User: The target is muconolactone delta-isomerase from Chitinophagaceae: MKKFQAVIHFTMDDSFMNLIPSHRTYINYLINKKIVDSYAVSMESRTVWITINAESKTEADKYLAKSPLYRYWSYHIEELVVYDGQLFRLPTVQYN

The starting minibinder is: SERREGETEEEREEREEIERLEREKAEFRRLYAKLLELVKKIPPDSELAKEAIALLLKQLFNNNLVEEYREMIRRVEAAIQ

Co-folded model of the target and the binder:
């Protein structure tokens, strides 16, 4: 299992806006399955960053291709050798 | 749910989970669609329109932001009158 960073630039139209909820449902599914570790969007440059757990770039690409918004995307995928952050440094906490 | 013809077990499980997630967010999806239509009725360069578009783009499947959508809808409806 490797980690990949997708860097995505997108265009928008009315059809894009109508598809956002379906796209978000798909992303949430991938997060719940632990296929996606992080998902971020910036409107400053119309960029999406998605961190993907996969065996290969081809598999990571297959996950991206299933998004309802795929046709709006121009992107590349890079394999990550380091991925770290607060999520990986938090202790396990039991909530009553 | 029954497997559809030609569907693998993995495909059925994916579809069922996506359908479950859609049902859990039905009120959010209704409010999203309503706000998207309402925003078209105000000046697109207005600060209110920019705020509404930012909220639509915030992608709020994380619960409890339904009230932000309700408040934005109220503000946009008031601005239309």

Model: All structures and changes in binding here are predictions, not measurements.

User: Explain whether the binder's E17D variant gains or loses predicted affinity compared with the parent sequence.

Model: It loses predicted affinity. Binder E17, in helix 1, rests against target Y29, and the shorter aspartate does too, so the contacts don't explain the loss.

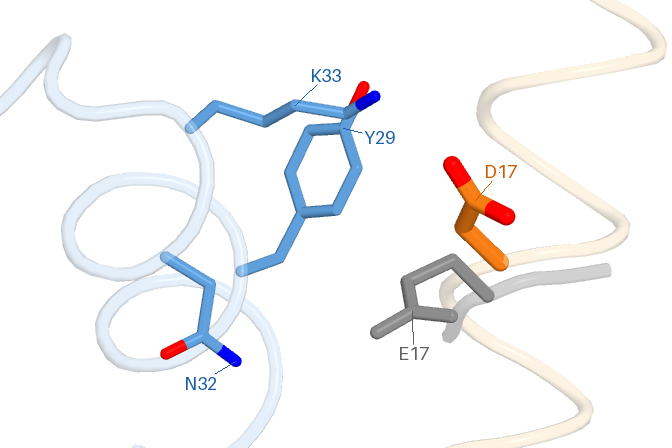
E17D with target Y29, N32 and K33; close-ups show the old side chain in gray, the new in orange and target residues in blue. Only one of the repeated predictions is pictured each time, with dashes for its possible hydrogen bonds; only those that persist from model to model count as bonds in the text.

User: What is your verdict on E14D, L21V and I53V together: a help, a hindrance, or neither?

Model: A hindrance to predicted binding. In the parent sequence, E14 forms a salt bridge with target K66 and touches Y29, while binder L21 lies against target T25 and Y29. Binder I53, in helix 2, grazes target M17. The variant has no reliable pose. Its shorter side chains may lack reach, but no single substitution can be blamed.

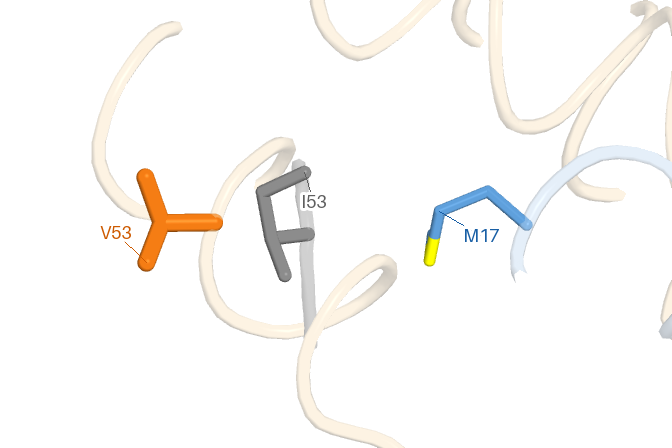
I53V laid onto the parent pose, with target M17.

User: Does the L57M variant lose predicted affinity?

Model: Yes, a large loss is predicted. Binder L57, in helix 2, nestles among target M12, M17 and M43. With methionine, the binder cannot be placed confidently. This greasy patch may prefer branched leucine to a more flexible chain.

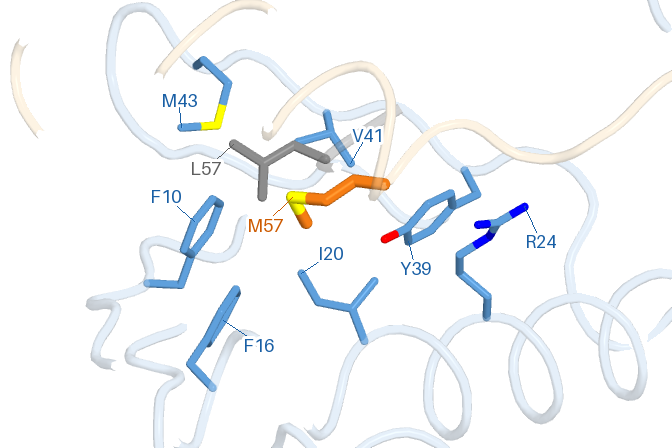
L57M with target residues including F16, I20, V41 and M43.

User: I only have budget for variants expected to improve binding. Does E14I with L21Q and F61S qualify?

Model: It doesn't; predicted binding falls sharply, and the pose is uncertain. The binder gives up the charge that pairs with target K66, the leucine against target T25 and Y29, and the helix 2 ring that covers target R24, T25 and N28. Any of these could contribute.

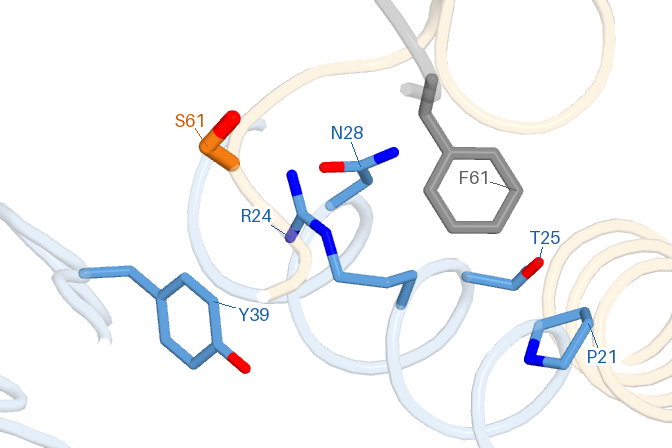
F61S laid onto the parent pose, with target residues including R24, T25 and N28.

User: Does F61E help or hurt?

Model: It hurts predicted binding badly. No dependable pose emerges. Although target R24 offers a positive charge nearby, glutamate probably cannot replace the broad packing surface of the binder's ring.

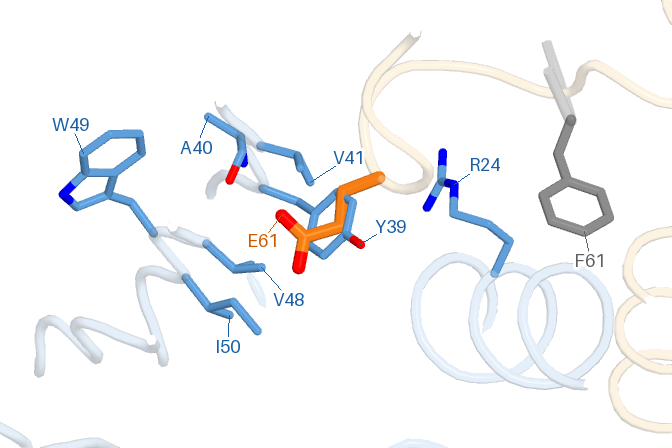
F61E laid onto the parent pose, with target residues including R24, Y39 and V41.

User: Does E14L give better predicted affinity than the parent sequence has?

Model: No, far poorer predicted affinity, with no trustworthy pose. Leucine could in principle lie against target Y29 but cannot form a salt bridge with target K66, which suggests that the charge matters.

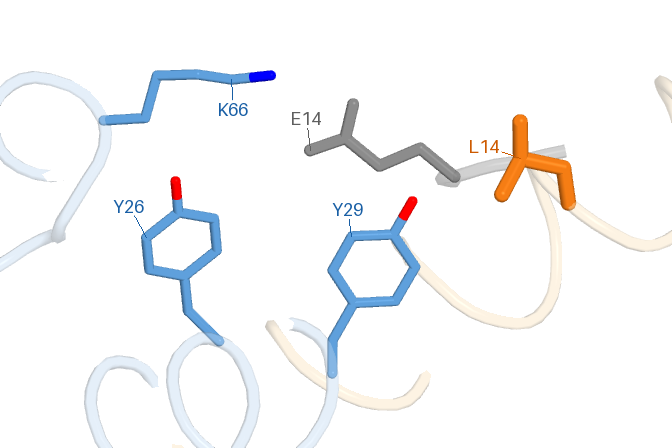
E14L laid onto the parent pose, with target Y26, Y29 and K66.

User: Explain whether the L56I variant gains or loses predicted affinity.

Model: It loses a great deal of predicted affinity. Binder L56, in helix 2, touches target M17, whereas the variant's placement is uncertain. Isoleucine is similarly hydrophobic but branches closer to the backbone, which may disturb the helix or its packing.

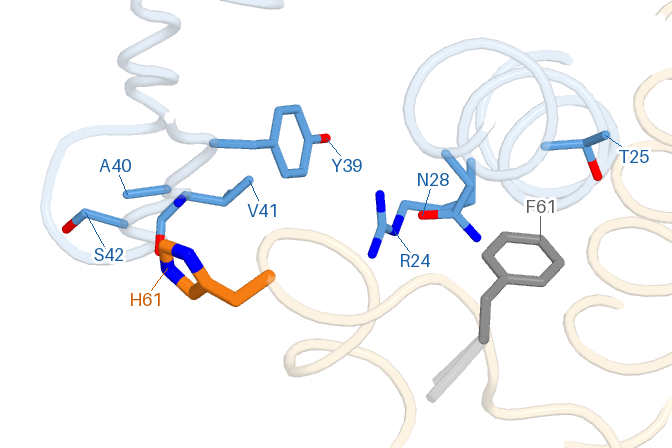
The F61H substitution, taken up next, laid onto the parent pose with target residues including R24, T25 and N28.

User: And your verdict on F61H, compared with L56I?

Model: Also a major hindrance to predicted binding, with no reliable pose. Histidine keeps a ring, but a smaller, more polar one that may cover target R24, T25 and N28 less well. Neither variant replaces the parent sequence.

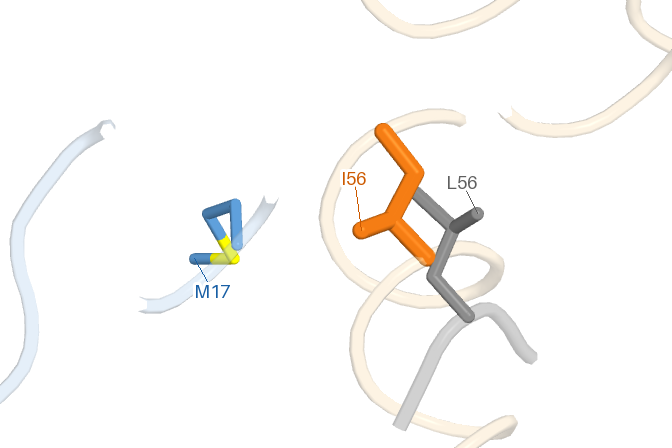
L56I with target M17.

User: Does the A33Y variant lose predicted affinity?

Model: No, a large gain is predicted. Binder A33, in helix 1, makes no steady target contact. Tyrosine reaches target N18 and P21 and hydrogen-bonds to the N18 backbone. That added grip appears to outweigh binder L21 losing touch with target T25. A33Y joins the parent sequence.

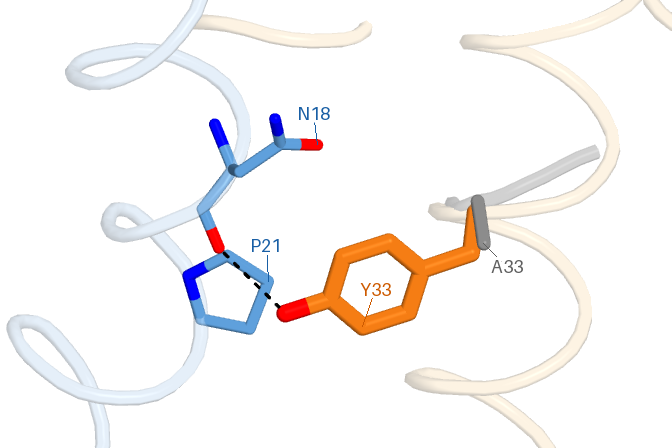
A33Y with target N18 and P21.

User: Does F61V qualify for my improvements-only budget?

Model: It doesn't; predicted binding is about flat, so F61 stays. In this parent sequence, the ring touches only target N28. Valine meets target V41 instead, while binder L60 gains contact with target F16 and I20 and a backbone hydrogen bond to Y39. Binder Y32 and Q59 lose packing against target I20 and R24 respectively, perhaps cancelling those gains.

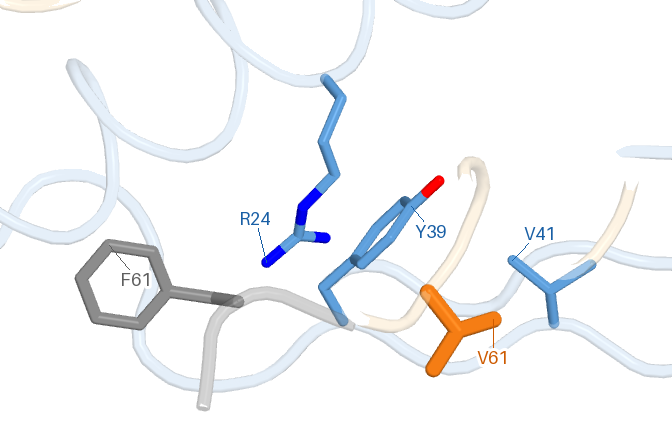
F61V with target R24, Y39 and V41, the old binder laid onto the new pose.

User: Does Y32H help or hurt?

Model: It hurts predicted binding severely. Like tyrosine at this helix 1 position, histidine hydrogen-bonds to the target M17 backbone and touches I20 and P21. Binder Y33 slips off target P21, while binder L21 and E22 gain contacts with target T25. These shifts don't readily explain so large a loss.

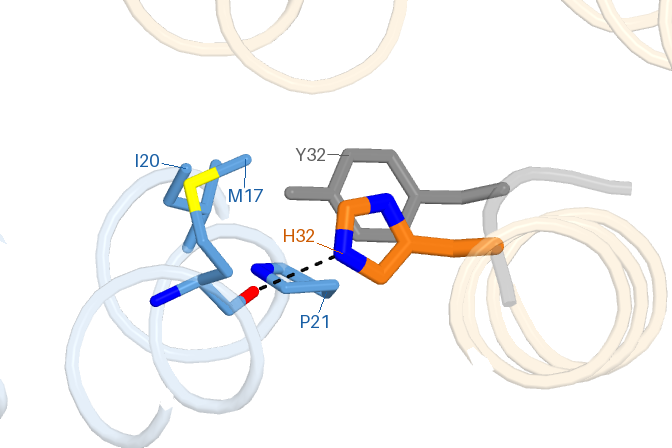
Y32H with target M17, I20 and P21.

User: Do E19A, F61V and N63D together give better predicted affinity than the parent sequence has?

Model: Yes, better predicted affinity, and all three carry forward. Binder position 19, in helix 1, has no steady target contact either way. Binder V61 again trades target N28 for V41, and the previously unengaged loop position 63 now hydrogen-bonds to target N28. Binder L60 gains packing against target I20 and V41 and a backbone hydrogen bond to Y39. Since F61V alone is neutral, aspartate taking over the vacated contact is a plausible contributor, though no variant isolates it.

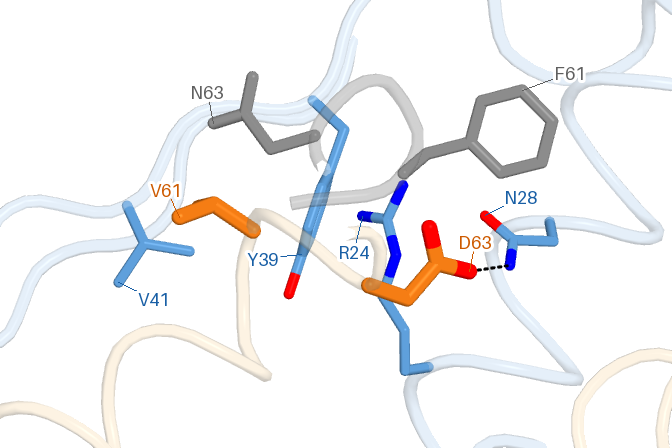
F61V and N63D with target R24, N28, Y39 and V41, the old binder laid onto the new pose.

User: Explain whether the Q59A variant gains or loses predicted affinity.

Model: It gains predicted affinity and becomes the parent sequence. Binder Q59, in helix 2, presses against target I20, P21 and R24, whereas alanine only brushes I20 and R24. Binder V61 now reaches target Y39, though binder L60 loses its backbone hydrogen bond there. A small, helix-friendly residue may let its neighbours settle better.

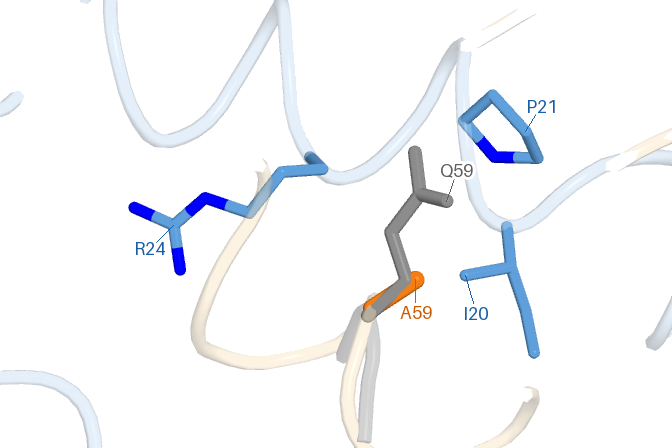
Q59A with target I20, P21 and R24.

User: Could you give me your verdict on Y32E with L60Q and V61A?

Model: A severe hindrance to predicted binding, and the pose changes. Binder E32 keeps contact with target P21 and pairs with R24, but loses M17 and I20. Binder position 60 gives up target F16, I20 and V41 and merely skims N28, while binder A61 has no steady contact. Lost hydrophobic packing is a likely cause, though the substitutions' effects can't be separated.

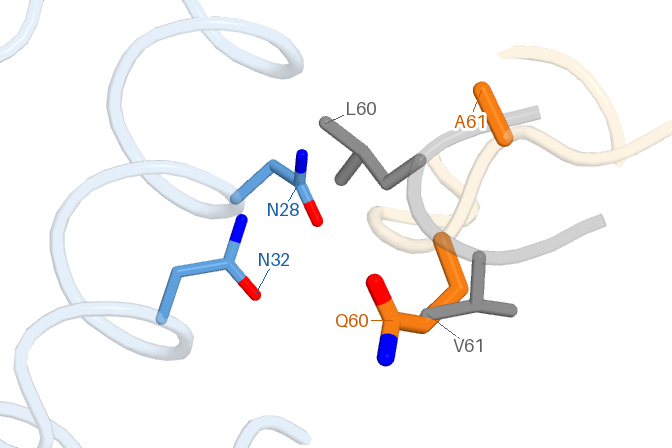
L60Q and V61A with target N28 and N32, the old binder laid onto the new pose.

User: Does the Y32D variant lose predicted affinity?

Model: Yes, much of the predicted affinity is lost. In an altered pose, aspartate forms a salt bridge with target R24. That seems a poor exchange for tyrosine's packing against target M17, I20 and P21 and its hydrogen bond to the M17 backbone.

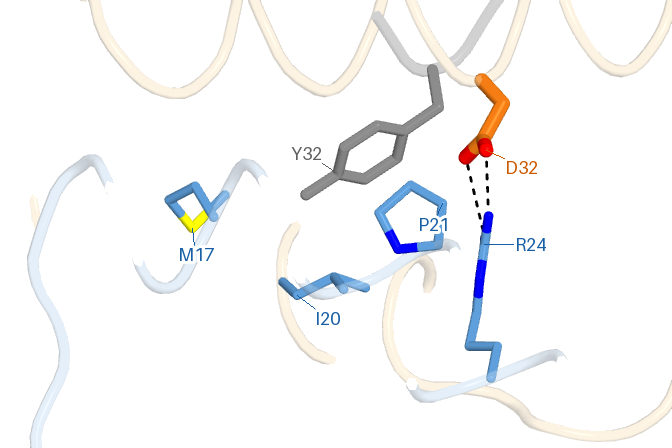
Y32D with target M17, I20, P21 and R24.

User: On the same budget, does A59I qualify?

Model: It doesn't; predicted binding goes down. Isoleucine packs more fully than alanine, meeting target I20, P21 and R24, with a backbone hydrogen bond to R24. However, binder L60 loses target F16 and switches its backbone hydrogen bond from R24 to Y39, and binder V61 loses target Y39. Bulk here seems to cost the neighbours their fit.

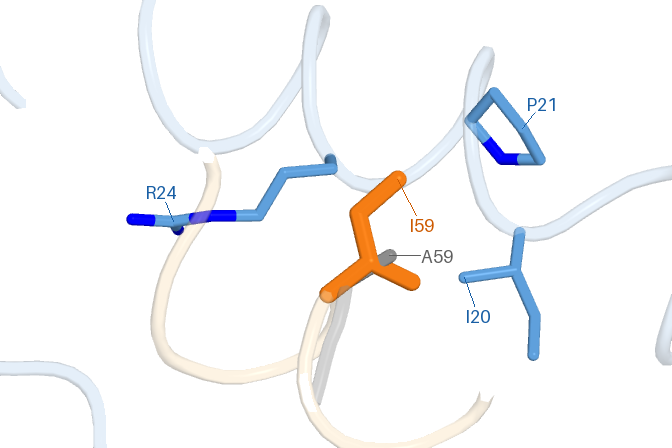
A59I with target I20, P21 and R24.

User: Does combining Y33A, A59Q and D63N help or hurt?

Model: It hurts predicted binding greatly. Binder position 33 lets go of target N18 and P21. Binder Q59 again presses on target I20 and R24, while binder N63 keeps the hydrogen bond to target N28 but stops packing against R24. Binder L57 and V61 also lose target M43 and Y39 respectively. The result fits the reversal of two individually favorable substitutions; D63N's share is unknown.

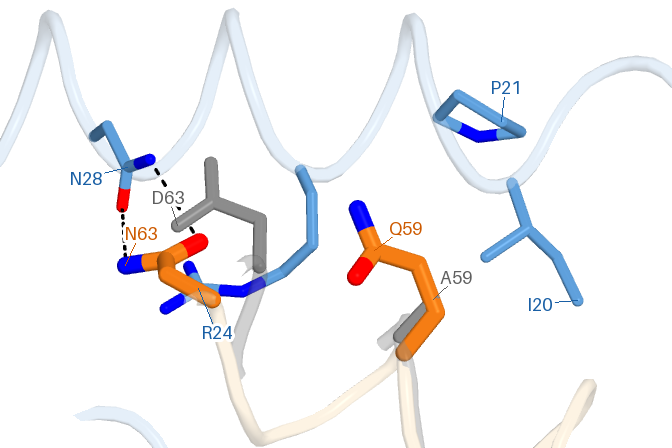
D63N and A59Q with target I20, P21, R24 and N28.

User: Which design is best overall, and what does this target want?

Model: The best carries E19A, A33Y, Q59A, F61V and N63D, and is predicted to bind far better than the start, with a confidently modelled interface: SERREGETEEEREEREEIARLEREKAEFRRLYYKLLELVKKIPPDSELAKEAIALLLKALVNDNLVEEYREMIRRVEAAIQ

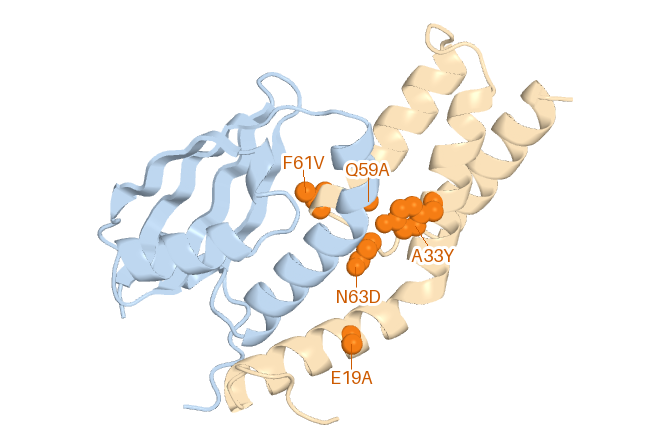
The final complex, with the target pale blue, the binder pale orange and side chains that differ from the start as orange spheres.

On binder helix 1, the predictions favor tyrosines at 32 and 33, which flank target P21 and hydrogen-bond to the backbone of M17 and N18. They also favor glutamate at binder positions 14 and 17 beside target Y29, the former pairing with target K66.

On binder helix 2, they favor leucines at 56 and 57 by the target's methionines, although L56 is no longer a steady contact, and a small residue at 59. Hydrophobic binder L60 and V61 cover target F16, I20, Y39 and V41, with binder D63 hydrogen-bonding to target N28, though support for these three comes from combined substitutions.

They argue against histidine or acidic residues at binder position 32, bulk at 59 and, at least in the starting design, polar residues at 61. Even conservative substitutions at 56 and 57 are predicted to be costly.